The target is 50S ribosomal protein L25 from Buchnera aphidicola.

Target sequence: MITINASKRNFCGTKNSRKLRLKNYFPSIIYGKKKSSILIQLKQDDILNLFNKNTLTNANFLIIIEDIQINVKLKEIQKHPFKNKFIHIDFVRI

Starting binder sequence: MSPLERLYQQIIDRTAERHIAANDDADAMMEEFVGMLAGLLDEDGFEAYRDENGRWAVRRAHQ

Predicted structure:
């Protein structure tokens, strides 16, 4: 229904290259259903646009990580108080 | 500490608690999480560091 494109967080990569990518991304986590947590990163612009166009309270999301699709609910959002940027979003598996 | 510094500390603490509760490899996962926050922390004049107990904490960055 509402889809979010995400990528798994990469432990490998040059420090400089990783820093540049992280300026446009923020961390997110998928957990629940007694499965291991999945650490992902989300693009700021994608999520900002999504929130601007939709009412997301109690919404279900489909998170797409390459060829894996995971149904989740929004659990918690932490947004920067002065900047139009997300700091962290938690998703819980449905 | 400033409200923003406190917010970052709260985010870090809650994330660590979730990894511990999920029986994750919390050290590895928190290292990656803090690495993702590093750019935003730097923009706000903060840095993350390991305290004497090995937990991640936030402080004002050196200028």
């Amino acid at each position: 229904m509402i889809t979010i494109n995400a990528s798994k967080r990469n432990f490998c990569g040059t420090k400089n290259s990783r820093k540049l990518r992280l300026k446009n991304y923020f961390p997110s986590i998928i957990y629940g259903k007694k499965k291991s947590s999945i650490l992902i990163q989300l693009k700021q612009d994608d999520i900002l646009n999504l929130f601007n166009k939709n009412t997301l309270t109690n919404a279900n999301f489909l998170i797409i990580i390459e060829d894996i699709q995971i149904n989740v609910k929004l659990k918690e959002i932490q947004k920067h108080p002065f900047k139009n940027k997300f700091i962290h979003i938690d998703f819980v598996r449905i | 500490m400033s409200p923003l510094e406190r917010l970052y500390q709260q985010i870090i603490d809650r994330t660590a608690e979730r990894h511990i509760a999920a029986n994750d490899d919390a050290d590895a996962m928190m290292e990656e999480f803090v690495g993702m926050l590093a750019g935003l922390l730097d923009e706000d004049g903060f840095e993350a560091y390991r305290d004497e107990n090995g937990r991640w904490a936030v402080r004002r960055a050196h200028q």

All structures and binding effects described here are computed, not measured.

## Round 1: E32Q

Does E32Q make the binder bind the target better than its parent, the starting design?

Prediction: Yes, binding goes up. Binder E32 packs against target F11 and forms a salt bridge with target R18, whereas neutral Q32 only grazes target L39. Elsewhere, binder R14 gains a salt bridge with target D90, so the benefit may be indirect. This variant becomes the parent.

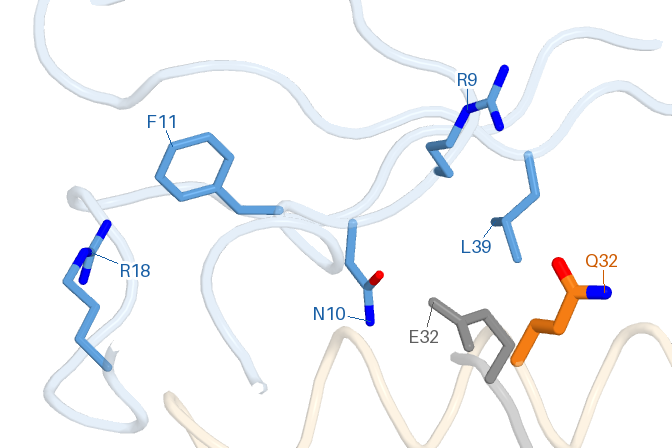
E32Q near target F11, R18 and L39, with the old side chain gray, the new one orange and target residues blue. Here and below, any dashes link polar atoms that lie close in one sampled model; the discussion ignores those that don't recur across predictions.

## Round 2: L40K

Is L40K a gain, a loss or neutral for binding?

Prediction: A large loss. Binder L40, in helix 2, rests against target F26 and I87, and the lysine variant cannot be placed reliably. Burying a charge against this hydrophobic patch is probably costly.

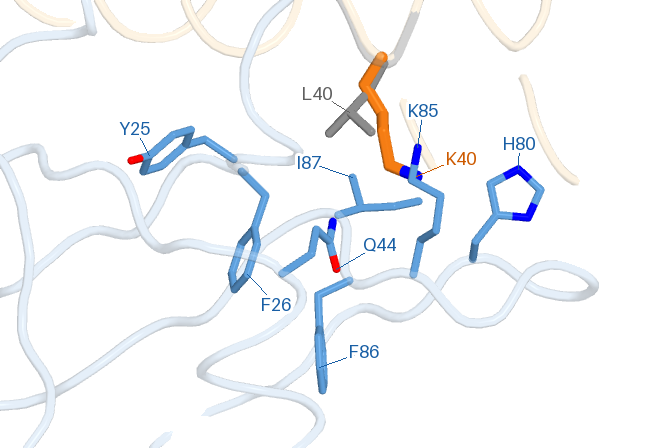
L40K overlaid on the parent's pose, near target F26 and I87.

## Round 3: R18Y and D24R

Would a variant with R18Y and D24R be preferred over the parent?

Prediction: No, the parent binds far better. Binder R18 hydrogen-bonds to target Y31 and pairs with target D90, while binder D24 hydrogen-bonds to target S37. The variant has no dependable pose. Disrupting these polar contacts may be the cause, but neither substitution can be blamed alone.

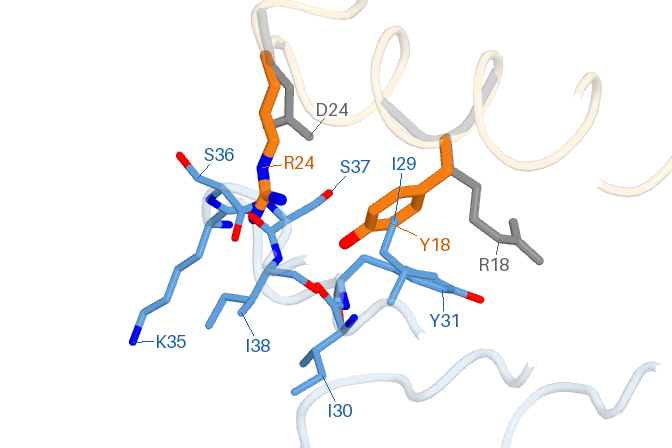
R18Y and D24R overlaid on the parent's pose, near target Y31 and S37.

## Round 4: D13E

Does D13E enhance affinity over the parent?

Prediction: No, affinity is comparable. Neither acidic side chain makes steady contact with the target from this helix 1 position, so the extra length probably matters little. The parent keeps D13.

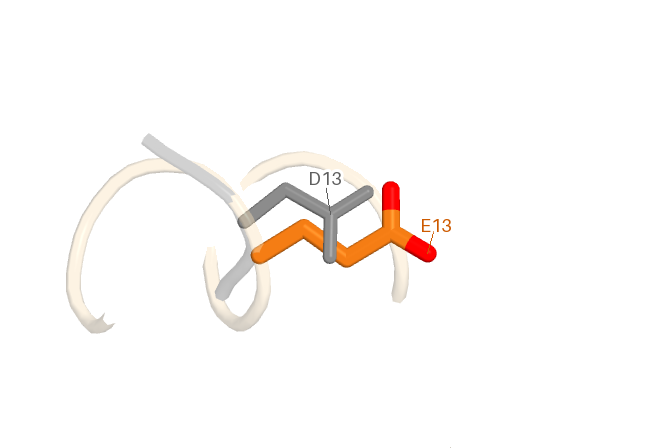
D13E, with no target residue close enough to draw.

## Round 5: A22S and F33H

Are A22S and F33H together an improvement on the parent?

Prediction: Yes, an improvement. Binder A22 only brushes the target loop, while S22 packs against its S36. Binder H33 keeps the phenylalanine's contacts with target P27, L39 and H88, and adds packing with I29 and a hydrogen bond to H88. A ring that also hydrogen-bonds may suit this partly polar surface, though the credit cannot be divided. Both substitutions carry forward.

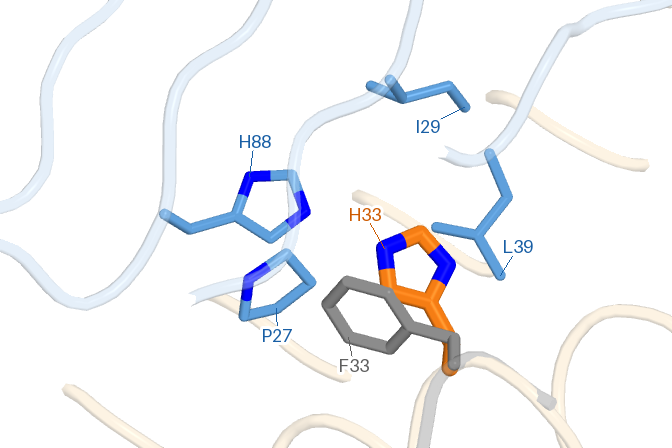
F33H among target P27, I29, L39 and H88.

## Round 6: S22V

Does S22V make the binder hold the target more tightly?

Prediction: No, it binds worse. Binder S22, at the end of helix 1, touches target S36, but valine finds no steady partner. A branched, nonpolar side chain seems a poor match for this polar loop.

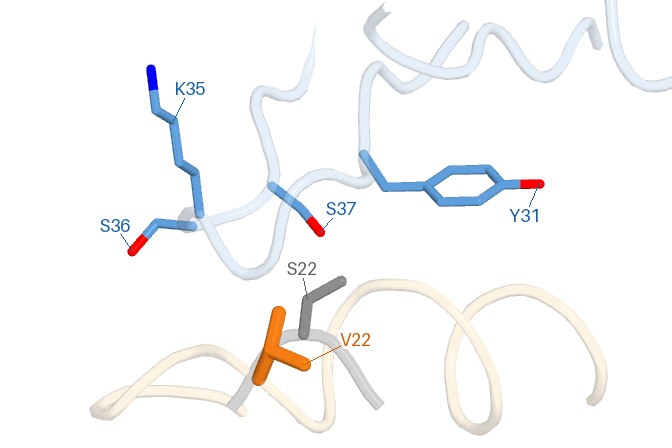
S22V near target K35, S36 and S37.

## Round 7: L40F

Should L40F be labelled a gain, a loss or neutral?

Prediction: A loss. Binder F40 keeps leucine's contacts with target F26 and I87 and adds K85, yet binder R14 and T15 lose contacts in helix 1. The larger ring may shift how the binder sits.

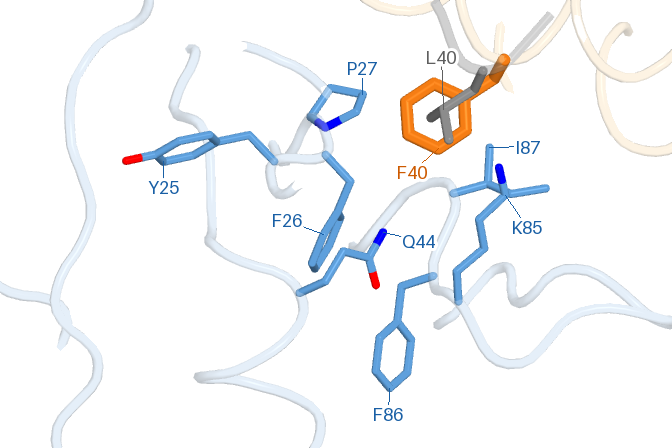
L40F beside target F26, K85 and I87.

## Round 8: E43W

Would E43W be preferred over the parent for engaging the target?

Prediction: No, the parent binds much better. Binder E43 forms a salt bridge with target K85. Tryptophan lies against target K23 and K85 but cannot pair with their charges, which probably explains the drop.

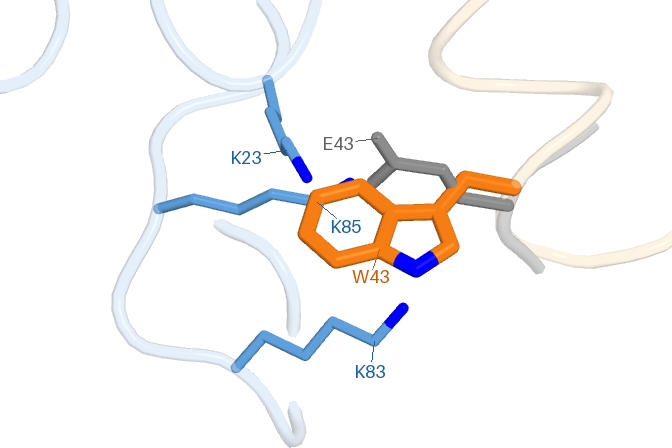
E43W near target K23, K83 and K85.

## Round 9: H19I

Does the H19I variant show higher affinity than the parent?

Prediction: Yes, affinity is enhanced. Binder H19 hydrogen-bonds to target S37, whereas I19 makes a hydrophobic contact with target I29. Binder S22 now hydrogen-bonds to both the side chain and backbone of target S37, so each position may have a better-matched partner. This variant becomes the parent.

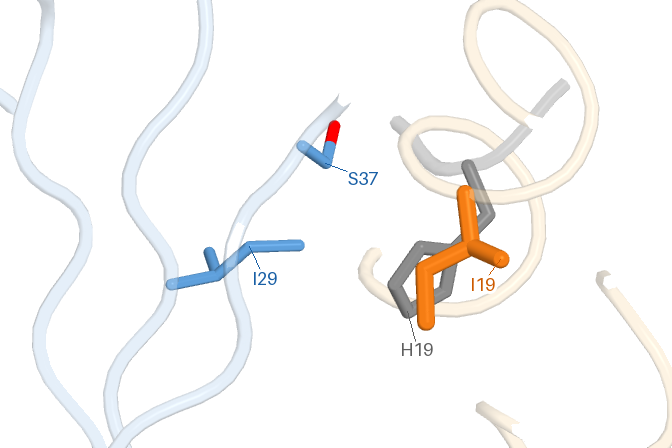
H19I with target I29 and S37.

## Round 10: R18E

Is R18E expected to improve on the parent?

Prediction: No, a step backward. Binder E18 still packs against target Y31 but lacks arginine's hydrogen bond to it, and binder R14 loses its salt bridge with target E76. A negative charge near target D90 is probably unfavorable too.

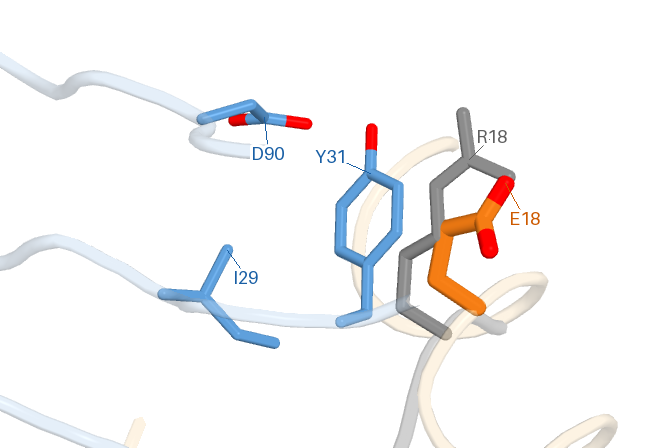
R18E near target I29, Y31 and D90.

## Round 11: N23Y

Does N23Y strengthen binding to the target?

Prediction: No, it binds far worse. In the binder's loop, Y23 keeps asparagine's contact with target S36 and its hydrogen bond to the S37 backbone, but stops packing against S37. Binder I19 also leaves target I29, and binder H33 loses its hydrogen bond to target H88. The bulky ring may unseat these contacts.

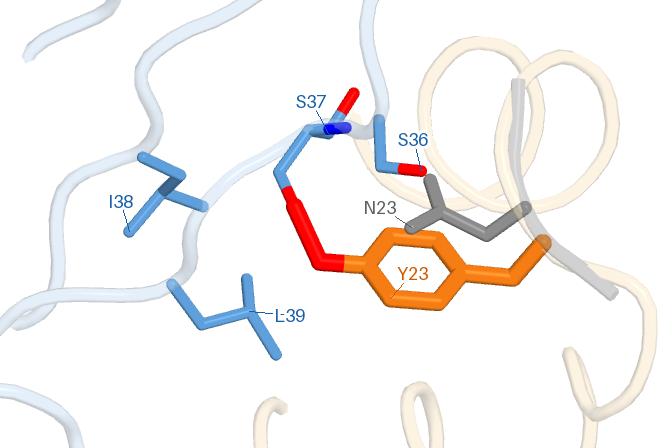
N23Y beside target S36, S37 and L39.

## Round 12: N23L

For binding, does N23L count as a gain, a loss or neutral?

Prediction: A large loss. Binder N23 engages target S36 and S37, while leucine holds neither steadily. Leucine is similar in size but its side chain cannot hydrogen-bond. Taken with N23Y, this suggests the position needs to be both compact and polar.

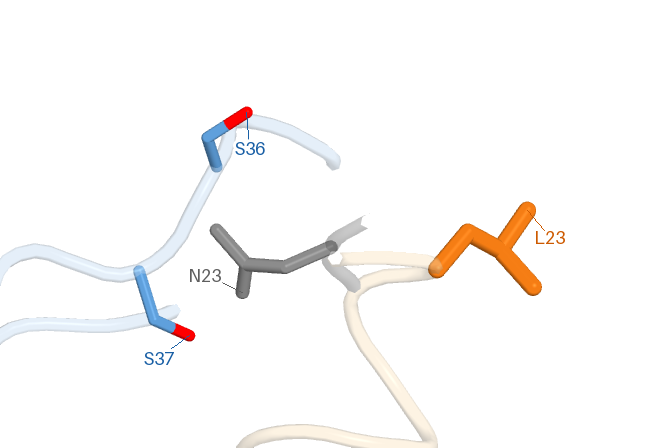
N23L beside target S36 and S37.

## Round 13: L4M and L37A

Would L4M combined with L37A be favored over the parent?

Prediction: No, the parent binds far better. Binder M4 keeps leucine's contacts with target H80 and P81, while binder A37 hardly reaches target P27, where L37 packs. That lost packing is a plausible cause, but the substitutions are not tested separately.

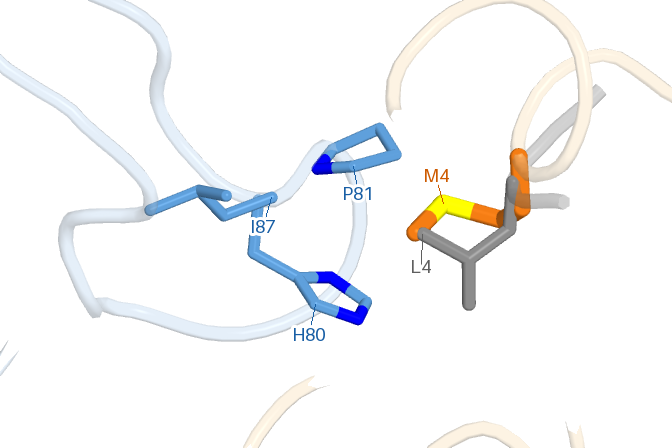
L4M near target H80, P81 and I87.

## Round 14: I19V

Is affinity enhanced by I19V?

Prediction: No, it is comparable. Binder I19 packs against target I29, which the shorter valine only skims. A new contact between binder M29 and target L39 may compensate. The parent keeps I19.

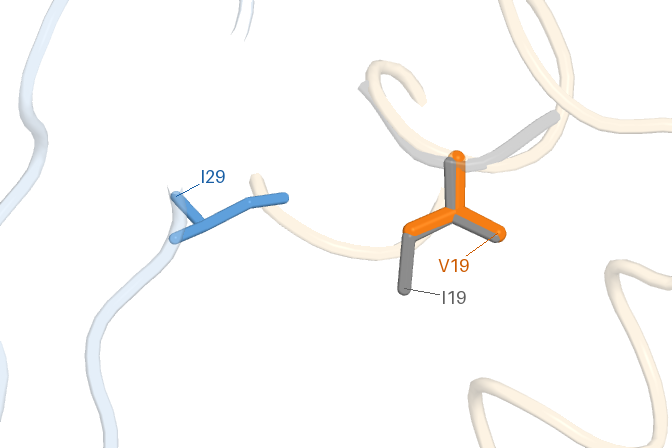
I19V beside target I29.

## Round 15: R14K

Would R14K be an improvement on the parent?

Prediction: No, the two are roughly equal. Binder R14 and K14 each form a salt bridge with target E76, suggesting that positive charge matters more here than shape. The parent keeps R14.

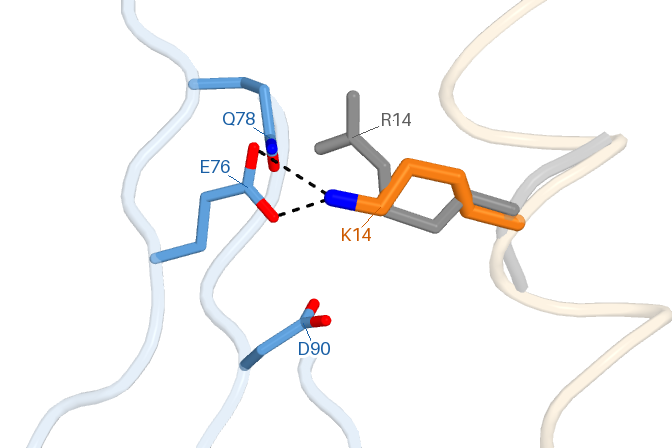
R14K near target E76, Q78 and D90.

## Round 16: Y8N

Does Y8N help the binder bind the target?

Prediction: No, binding falls sharply. Binder Y8 lies against target I87, and no convincing bound arrangement emerges with asparagine. A small polar side chain probably cannot replace the ring's hydrophobic surface.

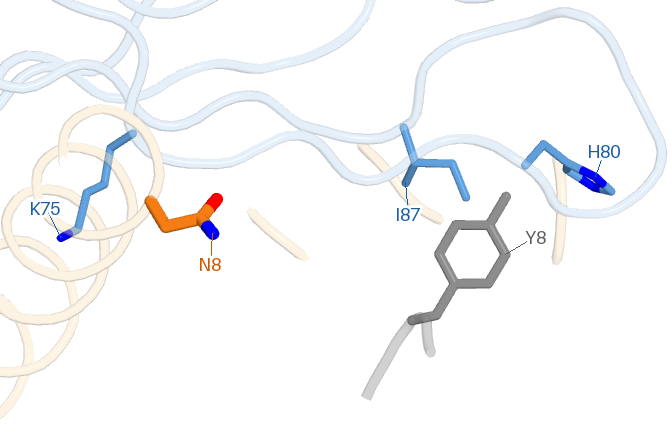
Y8N overlaid on the parent's pose, near target K75, H80 and I87.

## Round 17: Q32S

Is Q32S a gain, a loss or neutral relative to the parent?

Prediction: A large loss. Binder Q32 only grazes target L39, while S32 touches target F11 and hydrogen-bonds through its backbone to target R9. However, binder M36 loses target L39 and I40, and binder L40 loses target F26. Helix 2 may shift at the expense of more valuable packing; the less favored E32 also touches target F11.

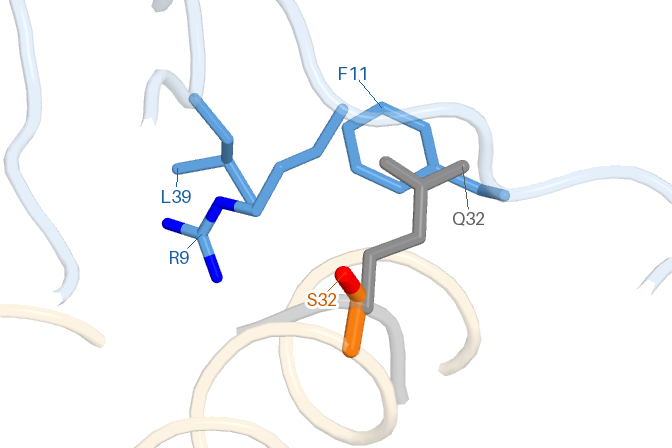
Q32S near target R9, F11 and L39.

## What the predictions favor

The best design carries E32Q, A22S, F33H and H19I. It is predicted to bind far better than the starting design, with a confidently modelled interface.

Final binder sequence: MSPLERLYQQIIDRTAERIIASNDDADAMMEQHVGMLAGLLDEDGFEAYRDENGRWAVRRAHQ

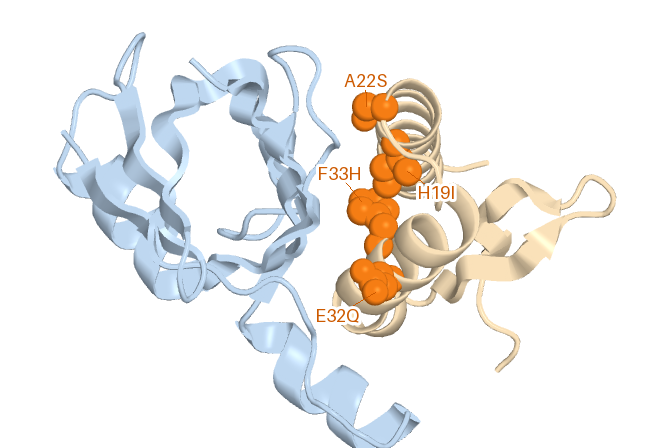
The final complex, with the target pale blue, the binder pale orange and side chains that differ from the start as orange spheres.

The predictions favor well-fitted hydrophobic contacts on the target's strands: binder Y8 on target I87, binder L40 on target F26 and I87, and isoleucine or valine at binder position 19 near target I29. Binder H33 and L37 both pack against target P27, with H33 also hydrogen-bonding to target H88, though neither is tested alone.

Around this core, they favor matched polar groups. Compact S22 and N23 on the binder hydrogen-bond to target S37, and binder R18 to target Y31. Arginine or lysine at binder position 14 pairs with target E76, and binder E43 with target K83 and K85. Glutamine is the best residue tried at binder position 32, despite making little contact.

On the binder, the predictions disfavor lysine or a large ring at 40, a small polar residue at 8, an acid at 18, nonpolar or bulky side chains at 22 and 23, and trading the charge at 43 for an aromatic ring. A substitution that adds a local contact can still lower predicted binding, so the whole interface is worth checking after each change.